What a minibinder needs to bind an Apea-like HEPN domain

The starting design is a 63-residue helical minibinder that lays its second and third helices against an Apea-like HEPN domain-containing protein from Mesorhizobium.

Target: MERPKSVSEMLERYDSDFYEPIGRLIMQFGFLEFHIDHWLSALGADQPKLRKANNLNNKITLYGQIIDQHTTEPNDLAERDRLVQQMRELNTFRNRVVHGPWSVYLGEKKAWQKLSVNRQNATHQFFEVTADVIRAAASDLAKIQVEASHFAFGFLVPKKA

Starting design: EREEILRELRELARETKSEKVRSWLEYIIEKVEEYARSGDPALARKMLMYARSAIFTVREAMR

Backbone model:
Amino acid sequence: MERPKSVSEMLERYDSDFYEPIGRLIMQFGFLEFHIDHWLSALGADQPKLRKANNLNNKITLYGQIIDQHTTEPNDLAERDRLVQQMRELNTFRNRVVHGPWSVYLGEKKAWQKLSVNRQNATHQFFEVTADVIRAAASDLAKIQVEASHFAFGFLVPKKA
Amino acid sequence: EREEILRELRELARETKSEKVRSWLEYIIEKVEEYARSGDPALARKMLMYARSAIFTVREAMR
Repeated sequence: MERPKSVSEMLERYDSDFYEPIGRLIMQFGFLEFHIDHWLSALGADQPKLRKANNLNNKITLYGQIIDQHTTEPNDLAERDRLVQQMRELNTFRNRVVHGPWSVYLGEKKAWQKLSVNRQNATHQFFEVTADVIRAAASDLAKIQVEASHFAFGFLVPKKA
Repeated sequence: EREEILRELRELARETKSEKVRSWLEYIIEKVEEYARSGDPALARKMLMYARSAIFTVREAMR
């Protein structure tokens, strides 16, 4: 068991253990949004609707809706629903990571806790979120982004005669 | 910068065992080259940004 010997050492562990996984997650969501914008445009999204979609959840919704213009096959629609659901779940996780006050726990566990306020009764809730959980979310997001991109790409390529 | 991005895309396309990923990377290579010929620097730049982000995403997915 190792405890920091100084404030500088504690801050170095903080930087190493907390900021890198958050950075991976945030960058990957930036890539997702950029890729969704590309696919919406390439698949013929209504430009007024695209301009009004000012957050990632709205763009995920539009991604799901645009598929209806390109297929009626039940397997395609099921895949669309799976991809949309997974992107929404990961975005909910991202919102929990980036919003709300933070409480850093530097004990024997390399975990930090996020303070969350229950809006209805003003109680405080603590959620344990580790660097490994954040890294797994970033990896899962990258995998889903590849799947969503390939799925959308399939509607741009004419089938060979 | 373009030549480096194209080299990385081709390397990834050779490395991946997924036909889906390979087809997507080859689409991106095609678009990078097409947009470079278009005479529209903003479009060419946007496609290079997309290509760079796709490289990062594929490598992250392969971890």

On binder helix 2, W24 and Y27 meet a patch that includes target W39 and F153. Helix 3 runs across target F34, H35, F31 and A142, and near its end binder E60 forms a salt bridge with target R24. All structures and binding changes here are computed, not measured. Each step alters the working design, the best so far. Replacements are always in the binder, and the residues they touch are the target's.

1. Y27 hydrogen-bonds to H38 and packs against W39, F153 and L156. K46 touches F34, Y50 touches F34, H35 and H38, and A61 touches A142 and K143. Does Y27K/K46F/Y50R/A61Q compromise predicted binding? Result: Yes, severely, and no reliable pose emerges. Trading two aromatic rings for charged chains probably suits this ring-rich surface poorly.

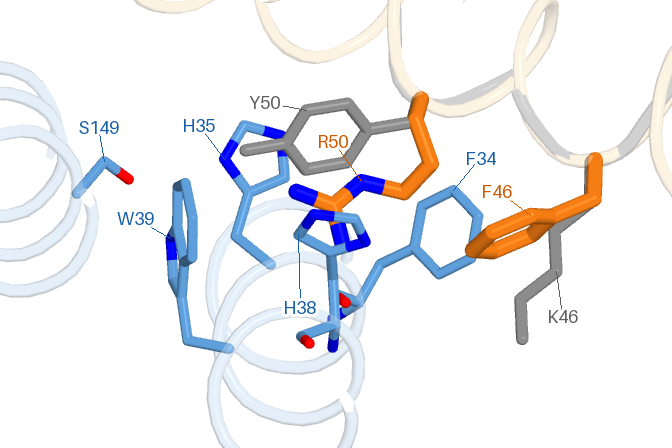
Y50R and K46F, overlaid on the earlier pose near target F34, H35 and H38, with old side chains gray, new ones orange and target residues blue. Throughout, dashed lines are the polar contacts of just the one model drawn; the text follows the consensus of the predictions, so the two can differ.

2. Y27S/Y50R/F56I/T57S alters both tyrosines, F56, which rests on F31, and T57, which hydrogen-bonds to Q28 and Q145. What is the predicted consequence for binding? Result: Decline. The drop is large and the pose uncertain, perhaps because three rings are lost at once.

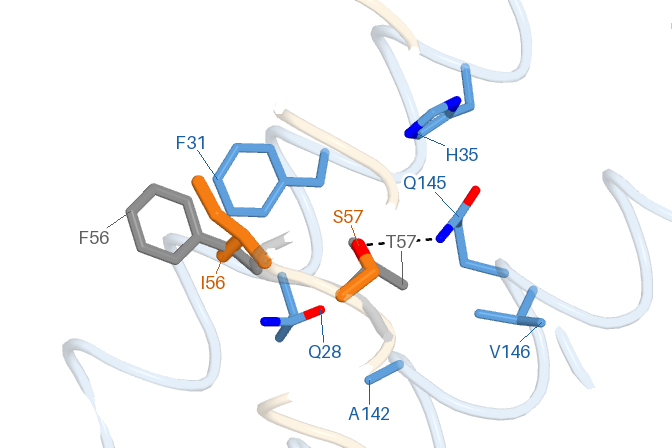
T57S and F56I near target Q28, F31 and Q145.

3. K46Y/Y50M/V58I/E60R changes two residues on F34, a valine grazing V146, and the partner of R24. Say whether it raises predicted binding. Result: It doesn't; it lowers it sharply, leaving no dependable pose. Arginine at 60 would face another positive charge, a plausible contributor.

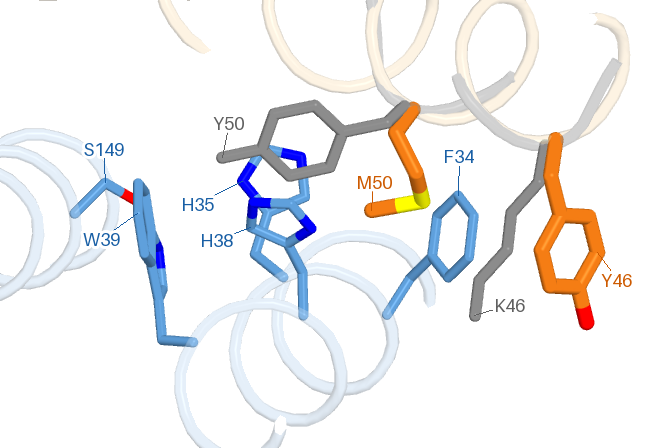
Y50M and K46Y, overlaid on the earlier pose near target F34, H35 and H38.

4. Y27I/M49A/S53N/E60D alters Y27 and E60 along with M49, which lies on F34, and S53, which touches F31 and hydrogen-bonds to H35. If built, would it be expected to beat the working design? Result: Probably not; it falls far short and cannot be placed reliably. Aspartate keeps the charge but may be too short to pair well with R24.

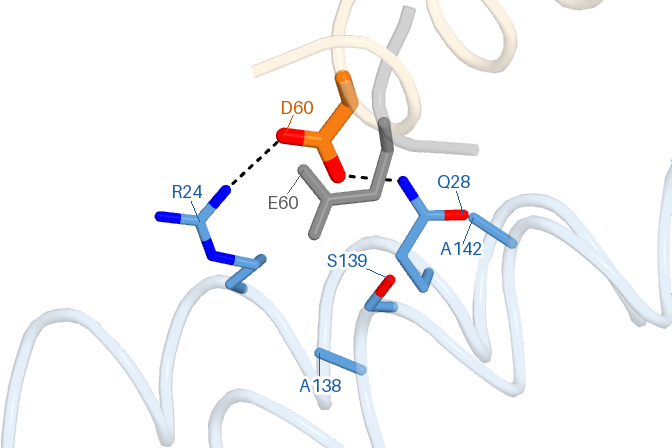
E60D near target R24, Q28 and A142.

5. S23A/Y27M/Y50W/E60R changes a serine that brushes F153, both tyrosines and the salt-bridging glutamate. Does the variant gain or lose predicted affinity? Result: It loses a great deal, and its pose is unresolved. The missing ring at 27 and reversed charge at 60 are both suspects.

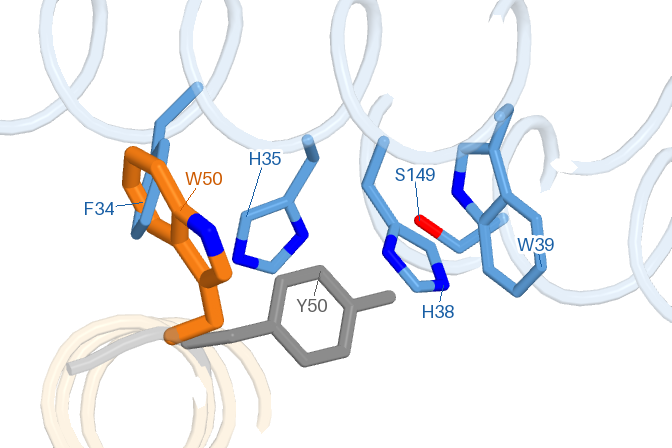
Y50W, overlaid on the earlier pose near target F34, H35, H38 and W39.

6. S23E/Y50L/T57I replaces the serine near F153, the tyrosine on F34, H35 and H38, and the threonine bonded to Q28 and Q145. Identify the impact on modelled binding strength. Result: It increases, and this becomes the working design. E23 hydrogen-bonds to H150, and L50 keeps the tyrosine's packing partners. I57 gives up the hydrogen bonds but adds F31 and H35 to its packing on A142 and Q145, suggesting that this site suits a nonpolar side chain. The three share the credit.

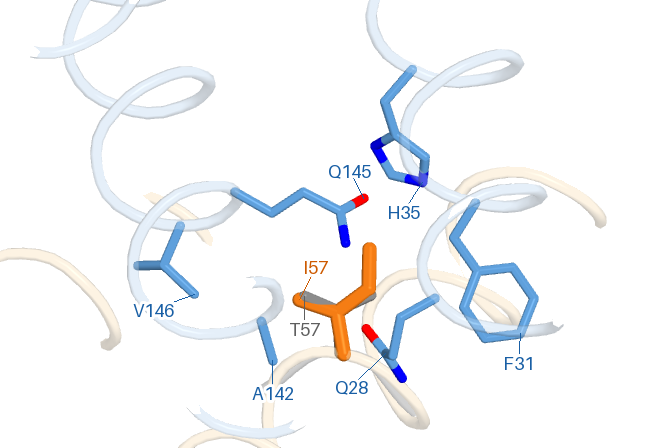
T57I near target F31, H35, A142 and Q145.

7. E23 now bonds to H150, A54 skims H35, and A61 sits against A142 and K143. Does E23G/A54S/A61K compromise predicted binding? Result: Yes, heavily, with no trustworthy pose. Glycine cannot make that side-chain bond and tends to loosen helices, while lysine may crowd the space around 61.

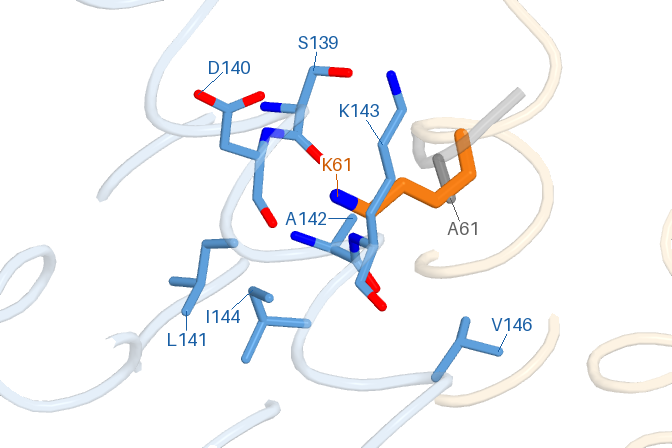
A61K, overlaid on the earlier pose near target A142 and K143.

8. Y27 currently packs against W39 and F153, E60 pairs with R24, and R63 lies beside that same positive charge. Describe the computed effect of Y27F/E60D/R63Q. Result: Decline. It is steep, and the pose is doubtful. Removing a like charge should help, so the shorter acid or the lost tyrosine hydroxyl seems more likely responsible.

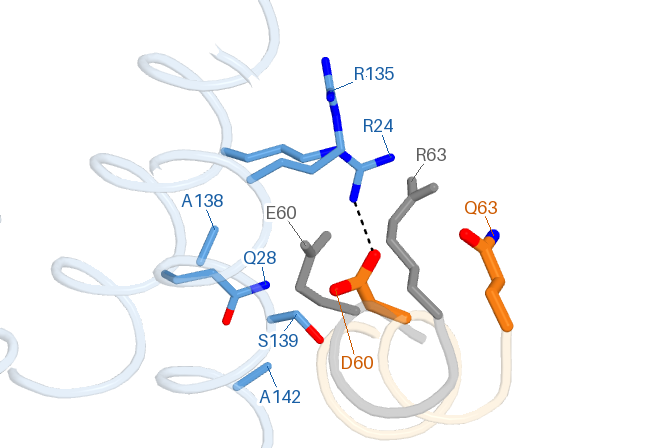
E60D and R63Q near target R24, Q28 and R135.

9. V21 only grazes V146, M47 has no steady contact, and M49 lies on F34. Say whether V21A/M47F/M49L raises predicted binding. Result: It does, and all three replacements carry forward. F47 reaches H38, while A21 and L49 keep their predecessors' contacts. Binder W24 also gains F153, although K20 now sits near the like-charged R82. The added ring packing may explain the gain, but F47 is not tested alone.

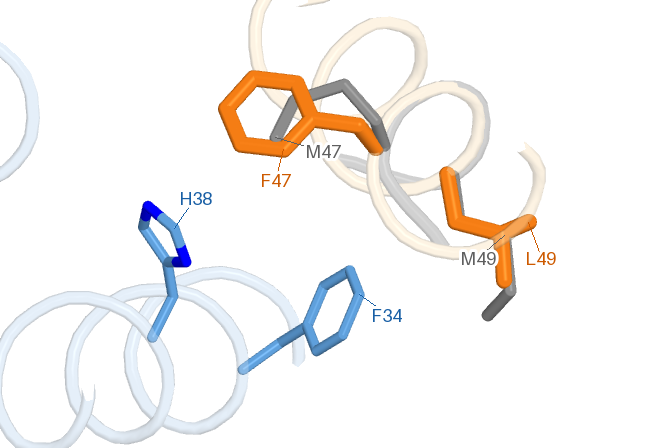
M49L and M47F beside target F34 and H38.

10. E15R/L50Y/S53A/I57T changes a helix 1 residue without steady contacts, the serine bonded to H35, and the two aliphatic residues packed around H35. Would this variant be expected to beat the working design? Result: Probably not; it falls short. R15 still has no partner. Y50 adds a hydrogen bond to W39, and A53 touches F31 and F34 but loses the bond to H35. T57 bonds to H35 instead and leaves F31. The new hydrogen bonds apparently do not repay what is lost at 53 and 57.

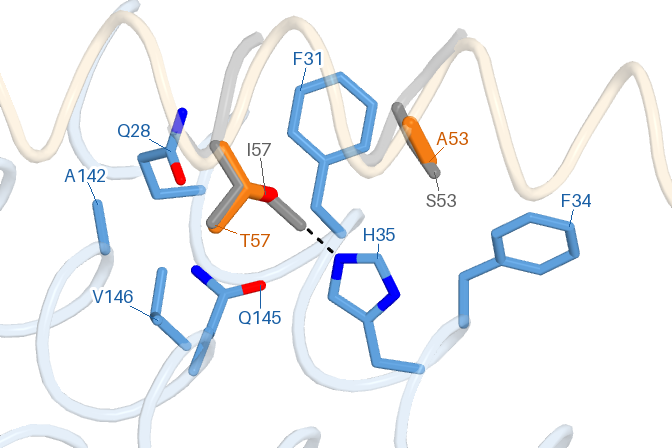
I57T and S53A near target F31, F34 and H35.

11. E23T/S53F/A61Y alters the hydrogen-bond partners of H150 and H35, and the alanine against A142 and K143. Is predicted affinity gained or lost? Result: It is lost, by a wide margin, and the binder finds no settled position. Large rings at two small sites could hold the helix off the target.

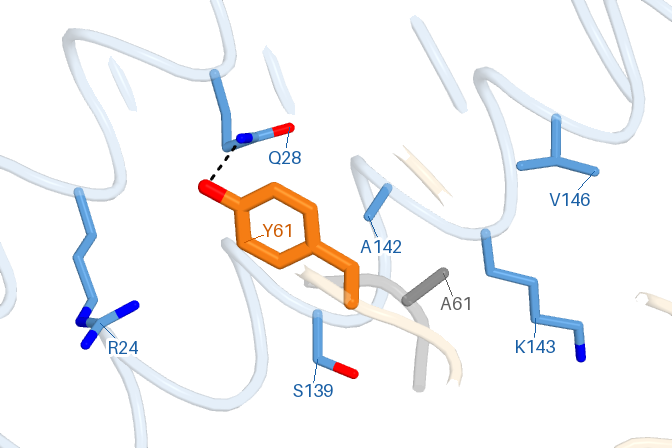
A61Y near target A142, K143 and V146.

12. K20 and E23 both touch H150, K46 skims F34 and H38, and I57 nestles among F31, H35, A142 and Q145. How does K20Y/E23W/K46N/I57L affect modelled binding strength? Result: It decreases greatly, with no credible pose. Two bulky rings may crowd H150, so leucine at 57 cannot be judged separately.

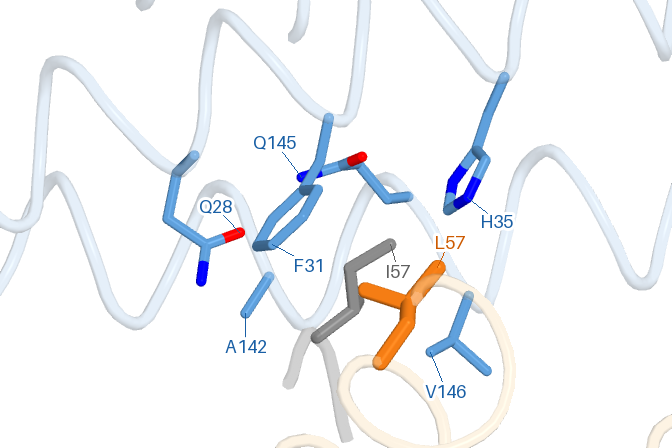
I57L near target F31, H35, A142 and Q145.

13. K20G/Y27W/L49V/E60L changes the residues on H150, W39, F34 and R24, respectively. Does it compromise predicted binding? Result: Yes, badly, and the pose is indeterminate. Leucine cannot form the salt bridge, and glycine and valine may weaken their helices.

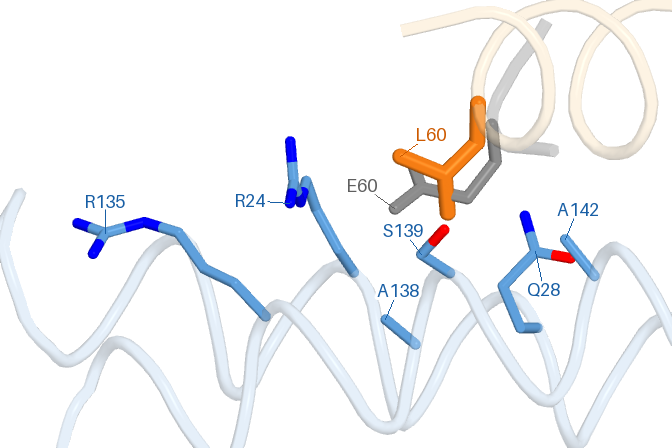
E60L, overlaid on the earlier pose near target R24, Q28 and A142.

14. E1 and A42 have no steady contacts, L49 rests on F34, and F56 rests on F31. What does E1D/A42E/L49M/F56P do to computed binding? Result: Improvement. This becomes the working design. D1 and E42 remain without partners, and the restored M49 only brushes F34. P56 keeps the F31 contact and adds a backbone hydrogen bond to Q28. Proline usually disrupts helices, but here it may adjust the backbone usefully; these contacts do not fully explain the gain.

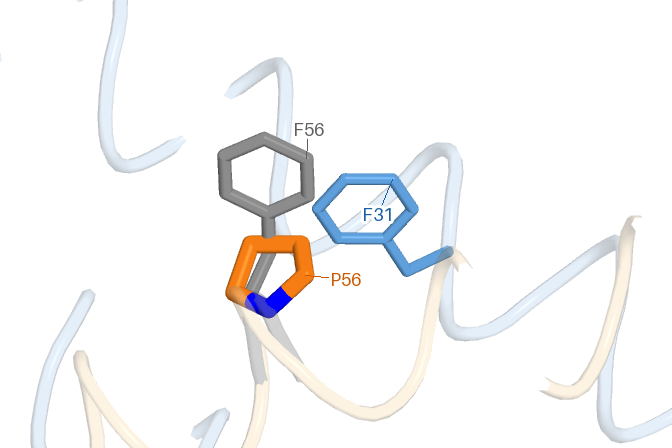
F56P beside target F31.

15. Y27 now packs against W39, F153 and V157, E60 pairs with R24, and A61 remains against A142 and K143. Say whether Y27A/E60D/A61I raises predicted binding. Result: It doesn't; it lowers it drastically, and no pose is convincing. Lost ring packing, a shorter acid and crowding at 61 could all contribute.

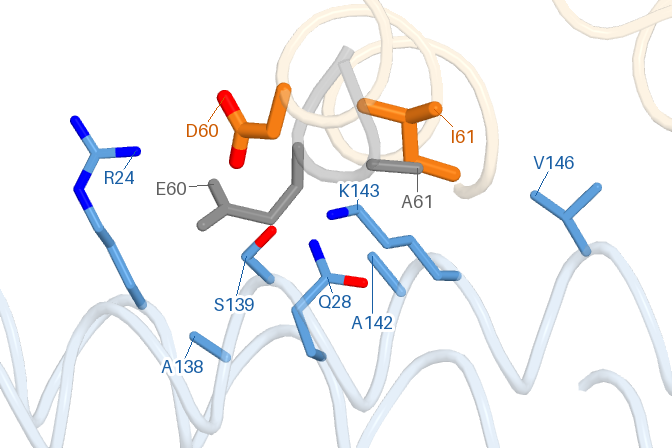
E60D and A61I, overlaid on the earlier pose near target R24, A142 and K143.

16. Binder I28, P41 and L43 make no steady target contacts. Would I28L/P41E/L43N be expected to outdo the working design? Result: Probably not; they are about even, so the working design stays. The new residues also lack steady contacts, which likely explains the tie.

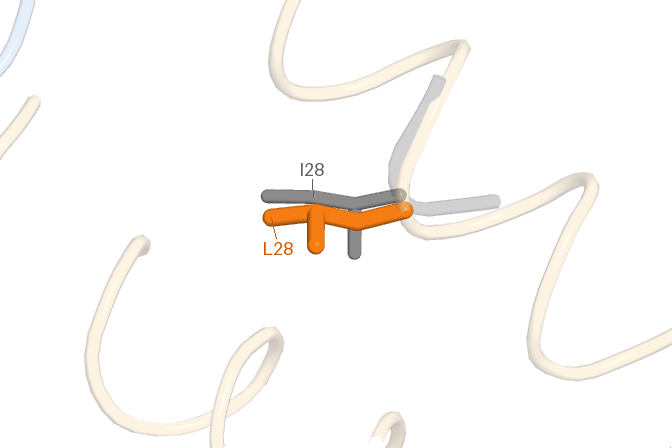
I28L, with no target residue close enough to be drawn.

The best design comes from step 14 and carries E1D/V21A/S23E/A42E/M47F/Y50L/F56P/T57I. It is predicted to bind far better than the start, with a confidently modelled interface.

Final design: DREEILRELRELARETKSEKAREWLEYIIEKVEEYARSGDPELARKFLMLARSAIPIVREAMR

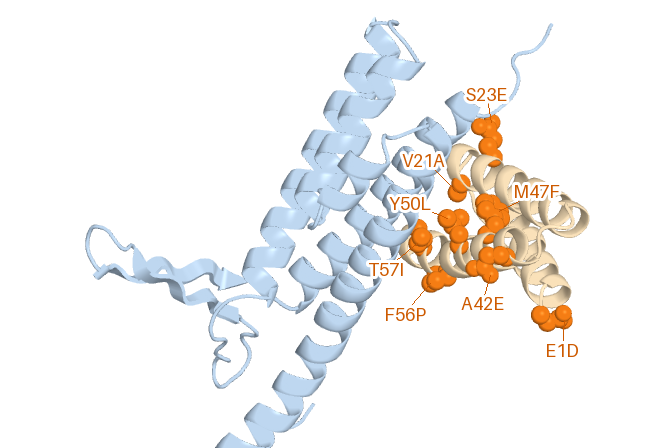
The final complex, with the target pale blue, the binder pale orange and side chains that differ from the start as orange spheres.

The predictions favor nonpolar packing against this target's aromatic surface. Binder W24 and Y27 supply rings against target F153, with Y27 also covering W39, while F47 meets H38. Aliphatic L50 and I57 fit around target H35, and P56 sits on F31. The favored polar partners are a small S53 for target H35, E23 for H150 and a full-length glutamate at 60 for R24. Binder K20 also pairs with target E79 in the final model.

The predictions disfavor replacing Y27, shortening, neutralizing or reversing E60, and enlarging A61 or S53. Every variant that does so fares far worse, although each carries other replacements too, so these cautions rest on recurring patterns rather than isolated tests.